Designing a nanobody against an OmpR/PhoB-type domain-containing protein

The target, from Hyphomicrobiales and possibly one domain of a larger protein, is: MVAQVVAILRDRRSELADAISRLERQVSQHRVDLDDITATMRLFDPDVPHKTATMTAAPRKRNDWFRPGECRRLIYDVLREADRPLTTREVAGAVMVTKAMAIDDARTCELIYKAVHSSLKRANDTIKCVEVAGAAAWQVI

The starting nanobody is: QVQLQESGGGLVQAGGSLRLSCAASGSTFMILGMGWYRQAPGKQREFVAISDFFGINYAGSVKGRFTISRDNAKNTVYLQMNSLEPEDTAVYYCNVNTIRGRYWGQGTQVTVSA

Co-folded model of the target and the binder:
């Protein structure tokens, strides 16, 4: 009885290993093809990067900095602690401080800004936008 | 509350330079931005420069001539003003934004003579 279960699991393990090997070969071929295409493009336009800039090798999702629901929770915490409406820029800055983010990379800051802005817009039932000195700002209703 | 101590203003000839400083003390928890505004006689207070988590921004009229910088350990913001013109004559105000409020300095006079 135990031997039969082990045999079934061994067969499944082998199937997965074979599938992984096939996928690895495909990835390897695609990497070669990508390099070949990039080198060909450089013959016509030498300003093409050695690697495509859009690859960035950043396959991770935009929300790597926040767990599910965390961005919205942090926004609420920031706005509830504030004694005034805060601009999107101010909210995002306070969120980064609360998460202890030591980010001096402009690209990462922009992504966090966009995540915060999107979350603020979606919370229109509990957070309102007001104008302060000609600028849009947010506060809890 | 936040107390602001400004310094560095004065009289200078056109083409000259000044460096303004503003130190924030007191309840400086969660400073969101530090910057400079100015107000010429008979005009509205206008934005000059700001430093926040997203970087540095300047008003178009001062870009390339003025440089803002911060010393976060001292909660101090600086404004290096080069190639000063008579149009830069104004009272310069330090602005510090925290999560709890926006704080303004008393202002320091900058006068640029032709």
């Amino acid at each position: 009885m135990v031997a039969q279960v082990v045999a079934i699991l061994r067969d499944r393990r082998s199937e997965l290993a074979d599938a992984i090997s096939r996928l690895e070969r495909q990835v390897s071929q695609h990497r070669v093809d990508l390099d070949d295409i990039t080198a060909t493009m450089r013959l016509f336009d030498p300003d093409v990067p050695h690697k495509t800039a859009t690859m960035t090798a950043a396959p991770r999702k935009r929300n790597d900095w926040f767990r599910p629901g965390e961005c919205r929770r942090l926004i609420y915490d920031v706005l509830r602690e504030a004694d005034r409406p805060l601009t999107t820029r101010e909210v995002a800055g306070a969120v980064m401080v609360t998460k202890a983010m030591a980010i001096d990379d402009a690209r990462t800051c922009e992504l966090i800004y966009k995540a915060v802005h999107s979350s603020l817009k979606r919370a229109n039932d509990t957070i309102k936008c007001v104008e302060v000195a000609g600028a849009a700002a947010w506060q809890v209703i | 509350q936040v107390q602001l101590q400004e310094s560095g203003g004065g009289l200078v000839q056109a083409g000259g330079s000044l460096r303004l400083s503003c130190a924030a003390s007191g309840s400086t928890f969660m400073i969101l931005g530090m910057g400079w505004y100015r107000q010429a006689p008979g005009k509205q207070r206008e934005f000059v420069a700001i430093s926040d988590f997203f970087g540095i921004n300047y008003a178009g009229s001062v870009k390339g001539r003025f440089t803002i910088s911060r010393d976060n350990a001292k909660n101090t913001v600086y404004l290096q003003m080069n190639s000063l013109e008579p149009e830069d004559t104004a009272v310069y105000y330090c602005n510090v934004n925290t999560i709890r409020g926006r704080y303004w300095g008393q202002g320091t006079q900058v006068t640029v003579s032709a």

The site on the target comprises a loop from Ala82 to Leu86 and nearby, mostly helical residues, including Val78, Glu81, Arg89, Glu90, Ala94, Met96, Val97 and Tyr113. Residues are numbered sequentially along each chain, without an antibody numbering scheme. Every structure and every verdict on binding here comes from computation, not experiment. Each round modifies the best design so far, called the parent.

1. What does p.Arg102Tyr do in the binder's CDR3? It is predicted to be helpful and creates a new parent. The starting design has no reliable binding pose, whereas Tyr102 now lies against target Arg84 and hydrogen-bonds to it and to target Glu90. An uncharged ring plausibly suits this positive neighbour better than another arginine does.

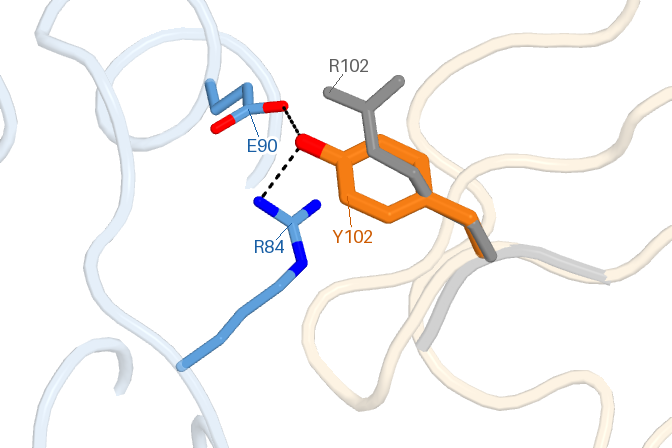
Substitution p.Arg102Tyr is shown with target Arg84 and Glu90, with the old side chain gray, the new one orange and target residues blue. The close-ups each come from a single predicted structure, whose polar contacts are dashed; the text counts only contacts that most of the models share.

2. Does exchanging one positive residue for another matter, as in CDR3's p.Arg100Lys? The variant scores above the parent and replaces it. Arg100 touches target Glu81 and Asp83, forming a salt bridge and a hydrogen bond to the backbone at Glu81. Lys100 keeps all this and adds a salt bridge to Asp83, which may outweigh the loss of binder Tyr102's hydrogen bond to target Glu90.

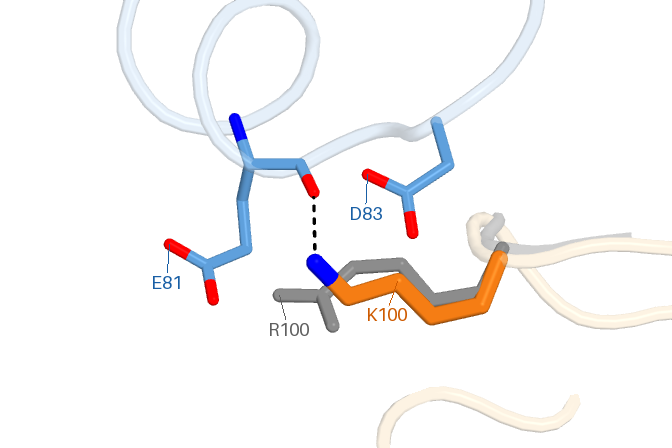
Substitution p.Arg100Lys is shown with target Glu81 and Asp83.

3. How does p.Ile99Tyr fare next door? It is predicted to be very harmful. The binder's Ile99 nestles against target Glu81, Ala82 and Leu86, and its backbone hydrogen-bonds to that of target Asp83. With tyrosine no dependable pose emerges, perhaps because a long, rigid ring cannot fit where the two backbones meet.

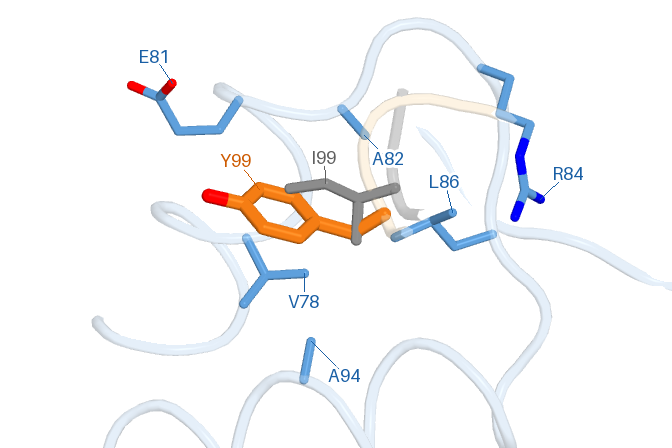
Substitution p.Ile99Tyr is shown among target Val78, Glu81, Ala82 and Leu86.

4. What happens in CDR1 with p.Met30Tyr? The substitution is predicted to be harmless but brings no gain, so the parent stays. Met30 rests on target Ala94 and Val97, while Tyr30, in a shifted pose, rests on Val78 and Ala94. One hydrophobic contact seems to stand in for another.

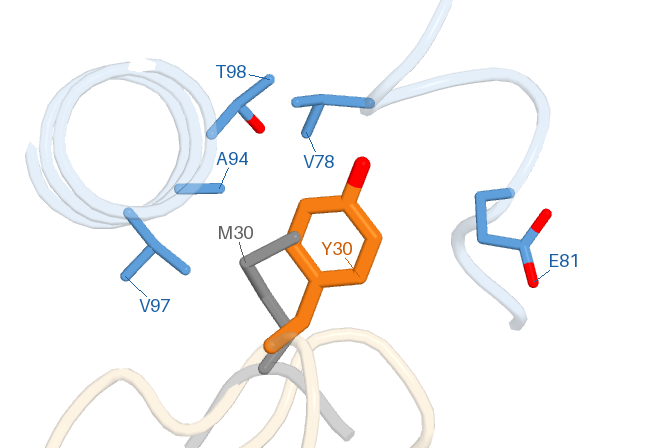
Substitution p.Met30Tyr is shown near target Val78, Ala94 and Val97.

5. What is the effect of p.Phe54Ile in CDR2? This design scores below the parent. Phe54 spreads across target Arg89, Ala92, Met96, Cys109 and Tyr113, but Ile54 reaches only Arg89. The pose moves, and despite some new contacts elsewhere, binder Asp52 loses its salt bridge to target Arg89. Isoleucine, which branches close to the backbone, may be poorly shaped to cover this patch.

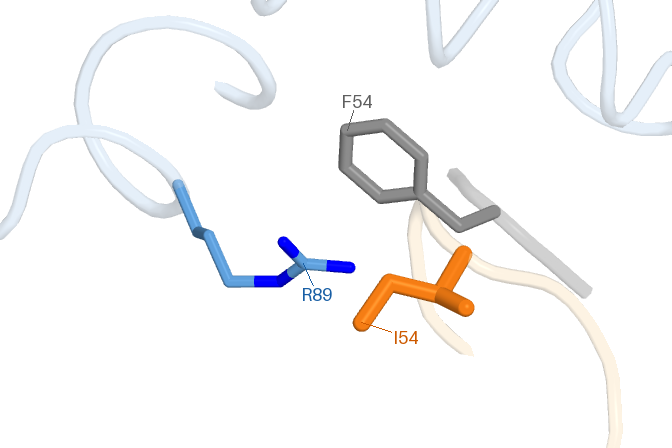
Substitution p.Phe54Ile is shown with target Arg89.

6. What comes of the aromatic set p.Asp52Tyr + p.Lys100Tyr + p.Tyr102Trp? It scores far below the parent and cannot be placed reliably on the target. It removes the charges that pair binder Asp52 with target Arg89 and binder Lys100 with target Glu81 and Asp83, and enlarges the ring beside target Arg84. Any of these could contribute.

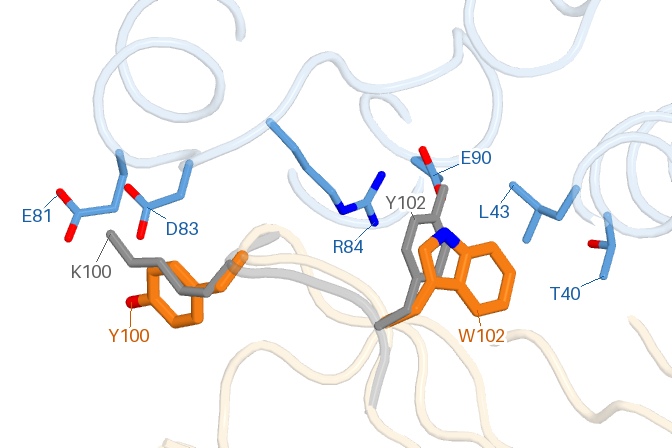
Substitutions p.Lys100Tyr and p.Tyr102Trp are shown near target Glu81, Asp83, Arg84 and Glu90.

7. Does adding a side chain in CDR2 with p.Gly55Gln change anything? The score stays about level, and the parent is kept. Gly55 only grazes target Arg89, and Gln55 finds no lasting partner. Binder Asp52 loses its salt bridge to target Arg89, which suggests that this pairing is dispensable.

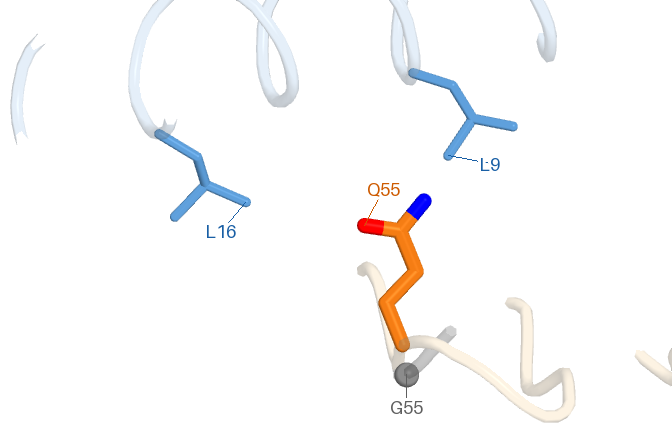
Substitution p.Gly55Gln is shown with target Leu9 and Leu16.

8. And p.Gly101Lys, at a glycine in CDR3? This one is predicted to be harmful. Both residues merely brush target Arg84, but the variant loses the backbone hydrogen bond between binder Ile99 and target Asp83. The loop may need glycine's flexibility, or a positive charge may be unwelcome near Arg84.

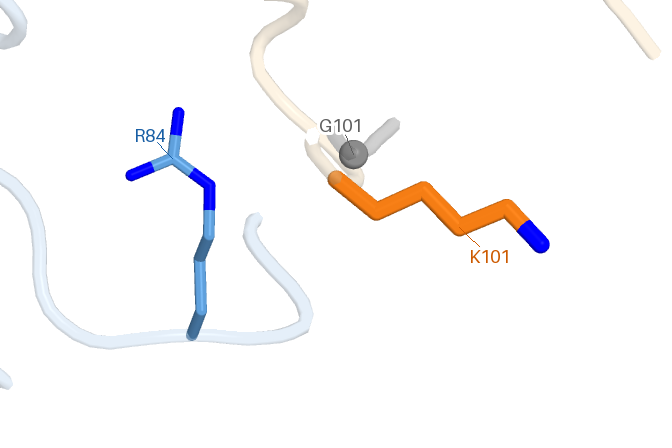
Substitution p.Gly101Lys is shown with target Arg84.

9. How does an acid in CDR3, p.Asn97Glu, affect the design? It is predicted to be harmless, with no gain to carry forward. Asn97 hydrogen-bonds to target Arg84 and Glu90. Glu97 forms a salt bridge with Arg84 but crowds the like-charged Glu90, so attraction and repulsion may cancel. The pose shifts and binder Ile99 again loses its backbone bond, so that loss alone may not explain round 8.

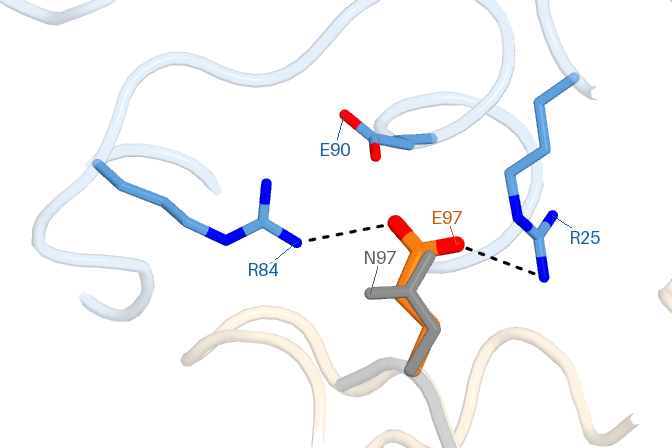
Substitution p.Asn97Glu is shown with target Arg84 and Glu90.

10. What follows from p.Leu32Phe + p.Gly55Ser + p.Lys100Arg? Together they are predicted to be very harmful, leaving no trustworthy pose. The parent's Leu32, in CDR1, sits against target Glu90 and Ala94, where a ring may be too bulky. The set also undoes round 2's gain and alters the glycine near target Arg89, so the blame cannot be assigned.

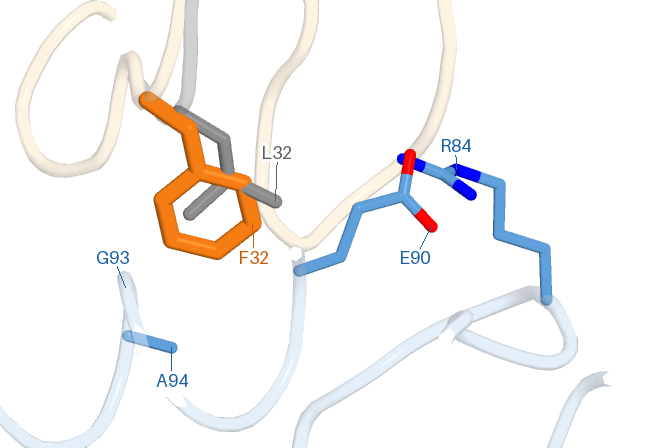
Substitution p.Leu32Phe is shown near target Arg84, Glu90, Gly93 and Ala94.

11. Where does p.Leu32Ile + p.Asn57Ser + p.Asn97Thr land? It scores roughly even with the parent, which remains in place. In a shifted pose, binder Ile32 preserves leucine's contacts with target Glu90 and Ala94, and CDR2 position 57 still has no stable partner. Binder Thr97 only skims target Arg84 and Glu90, hinting that asparagine's hydrogen bonds add little.

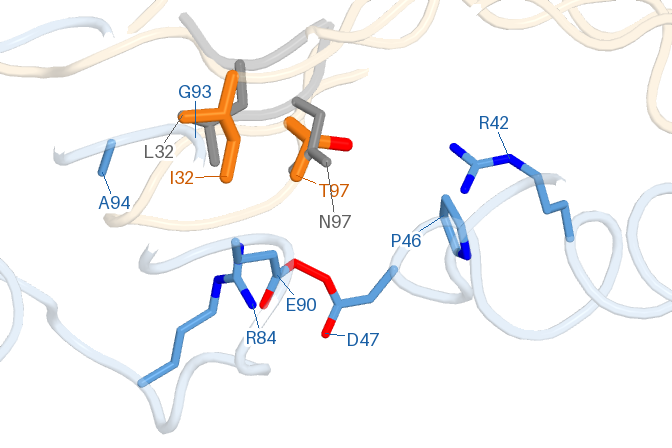
Substitutions p.Leu32Ile and p.Asn97Thr are shown near target Arg84, Glu90 and Ala94.

12. What about the aliphatic set p.Gly55Val + p.Ile99Leu + p.Gly101Leu? The score falls far below the parent's, and no convincing pose survives. Two flexible binder glycines, near target Arg89 and Arg84, gain bulk, while the side chain against target Glu81, Ala82 and Leu86 changes shape. A distorted CDR3 is plausible, but the substitutions are not tested separately.

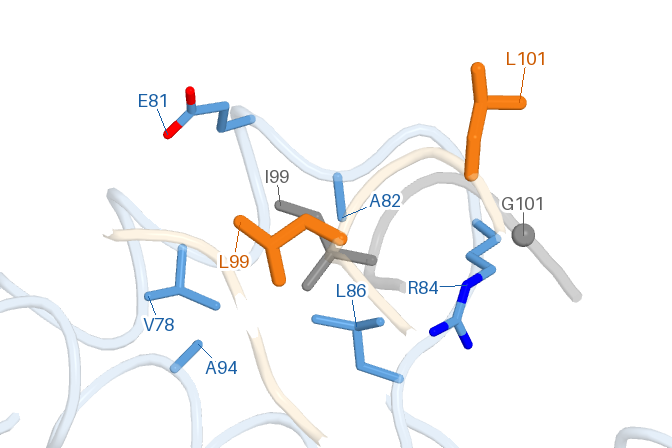
Substitutions p.Ile99Leu and p.Gly101Leu are shown near target Glu81, Ala82, Arg84 and Leu86.

13. How does the target respond to p.Phe29Ser + p.Asn97Asp + p.Tyr102Glu? The combination is predicted to be harmful. In CDR1, Ser29 just grazes target Val97, where Phe29 has no regular contact. Binder Asp97 pairs with target Arg84 but sits near the negative Glu90, and binder Glu102 gives up tyrosine's hold on Arg84. Binder Ile99 and Lys100 also lose contacts with target Asp83, so a loosened CDR3 may be responsible.

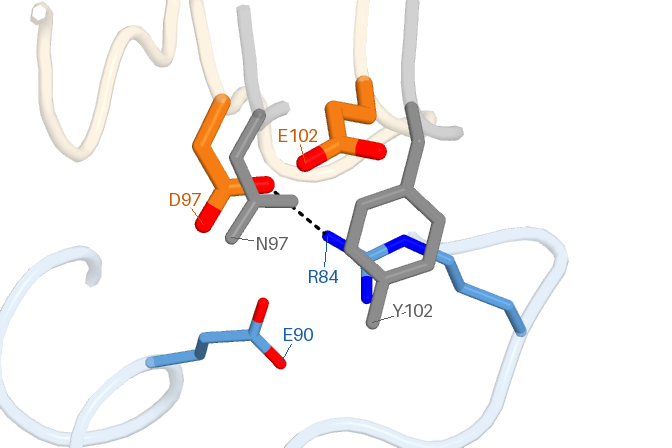
Substitutions p.Asn97Asp and p.Tyr102Glu are shown with target Arg84 and Glu90.

14. Does a negative charge in CDR2, from p.Asn57Asp, make a difference? It is predicted to be harmless, and the parent stands. Neither residue engages the target consistently, as expected of a position outside the interface. Binder Met30 slips off target Val97 and binder Phe54 off target Tyr113, at no evident cost.

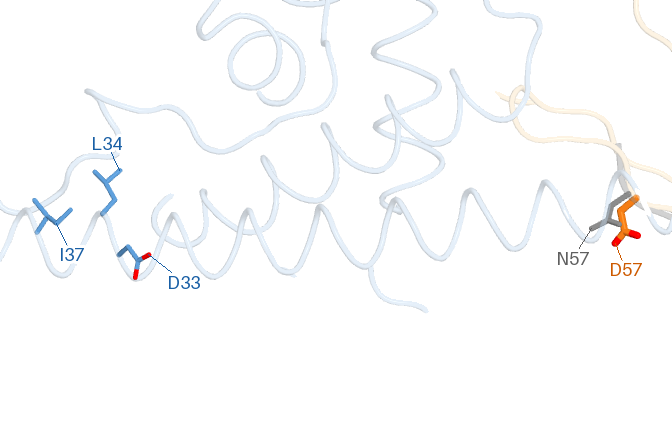
Substitution p.Asn57Asp is shown with target Asp33, Leu34 and Ile37.

15. What does p.Leu32Tyr do in CDR1? It scores far below the parent, and the model finds no credible pose. Leucine lies against the target helix at Glu90 and Ala94, and that space may accommodate neither a broad ring nor its polar hydroxyl.

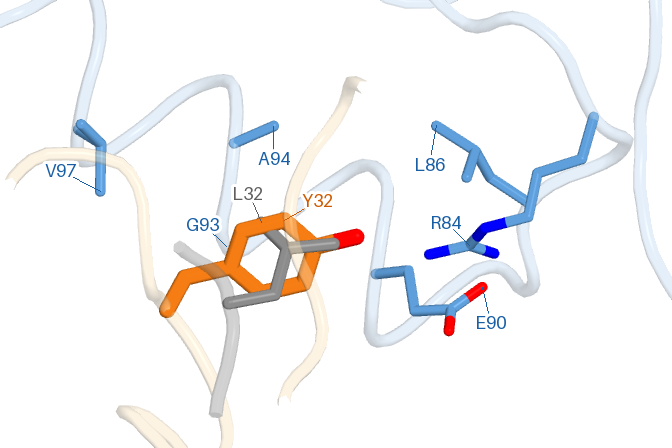
Substitution p.Leu32Tyr is shown near target Leu86, Glu90, Gly93 and Ala94.

16. What about the same ring without the hydroxyl, p.Leu32Phe alone? It is predicted to be harmful, though less so than tyrosine. Phe32 keeps target Glu90 and Ala94 and adds Leu86, but the pose shifts, pulling binder Phe53 off target Met96 and binder Phe54 off target Tyr113. The ring seems to find room at CDR2's expense.

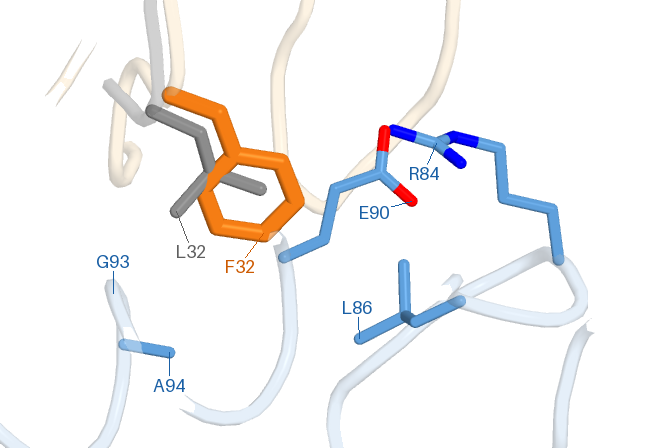
Substitution p.Leu32Phe is shown with target Leu86, Glu90 and Ala94.

17. What results from p.Phe29Ser + p.Phe53Asn + p.Phe54Leu, across CDR1 and CDR2? The variant scores far above the parent and takes its place. Binder position 29 still makes no lasting contact. Asn53 keeps target Gly93 and Val97 but releases Met96, while Leu54 keeps target Arg89, Ala92, Met96 and Tyr113, giving up only Cys109. Binder Leu32 now reaches target Leu86, and binder Asp52 packs against target Arg89, although binder Asn97 loses its hydrogen bonds and Ile99 leaves target Leu86. Smaller side chains may let the binder settle better against the helix, but the contacts do not explain so large a gain, and no single substitution can be credited.

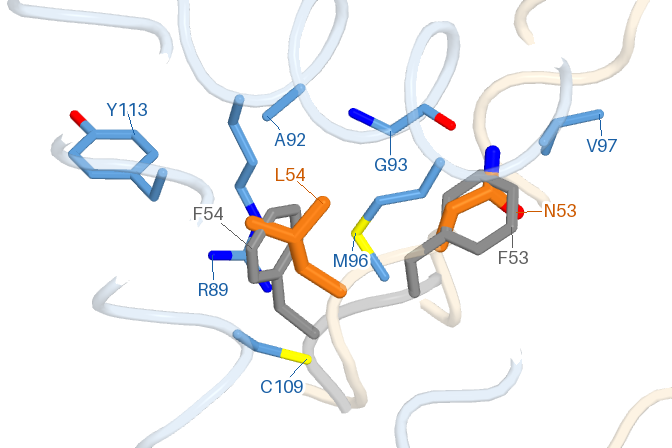
Substitutions p.Phe53Asn and p.Phe54Leu are shown with target Arg89, Ala92, Gly93, Met96, Val97 and Tyr113.

18. How does p.Ile99Tyr behave in this new parent? Once more it is predicted to be very harmful, with no reliable pose. Binder Ile99 here fits against target Val78, Glu81 and Ala82 and retains its backbone bond to Asp83. The same result in two backgrounds suggests that this spot lacks room for tyrosine.

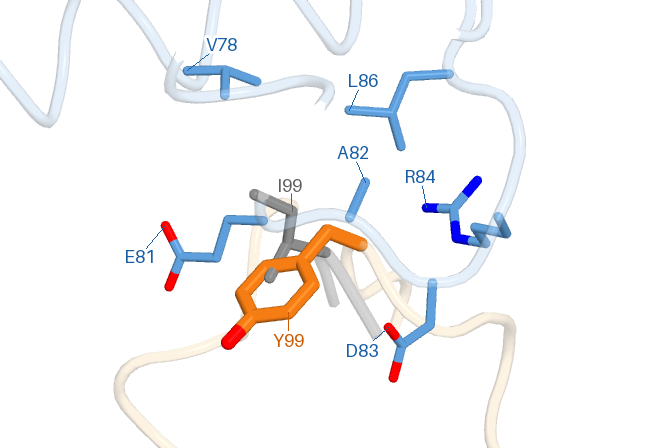
Substitution p.Ile99Tyr is shown near target Val78, Glu81, Ala82 and Asp83.

The best design is that of round 17, carrying p.Phe29Ser + p.Phe53Asn + p.Phe54Leu + p.Arg100Lys + p.Tyr102Trp's alternative from round 1, p.Arg102Tyr. It scores far above the start, and its predicted interface is moderately confident.

Its sequence is: QVQLQESGGGLVQAGGSLRLSCAASGSTSMILGMGWYRQAPGKQREFVAISDNLGINYAGSVKGRFTISRDNAKNTVYLQMNSLEPEDTAVYYCNVNTIKGYYWGQGTQVTVSA

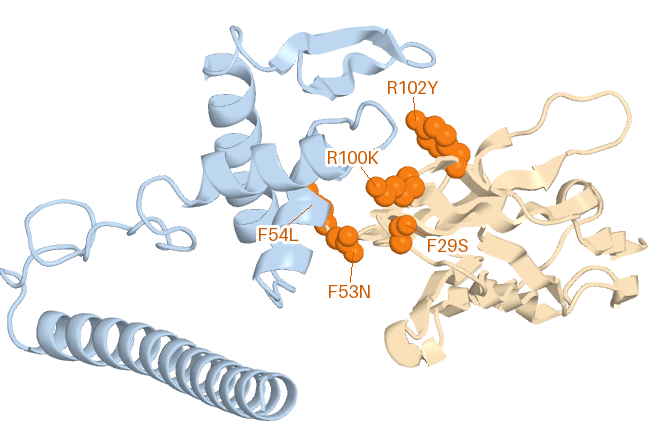
The final complex is shown with the target pale blue, the binder pale orange and the side chains that differ from the start as orange spheres.

What does this target want from a binder? Along its charged loop, the predictions favor a close-fitting CDR3. That means isoleucine at 99, against target Val78, Glu81 and Ala82 with a backbone bond to Asp83, and lysine at 100 for the acidic Glu81 and Asp83. It also means glycine at 101 and tyrosine at 102, on target Arg84, which also hydrogen-bonds to the backbone of binder Thr98.

Along the target's helical face, they favor moderately sized side chains. Binder Leu32 meets target Leu86, Glu90 and Ala94, while a hydrophobic residue at binder position 30 covers Ala94. In CDR2, Asn53 and Leu54, tested only together and with Ser29, span target Arg89 to Val97 and Tyr113, with binder Asp52 beside Arg89. Binder positions 55, 57 and 97 appear more forgiving.

The substitutions to avoid, on these predictions, are tyrosine at binder position 99, tyrosine or phenylalanine at 32, isoleucine at 54 and lysine at 101.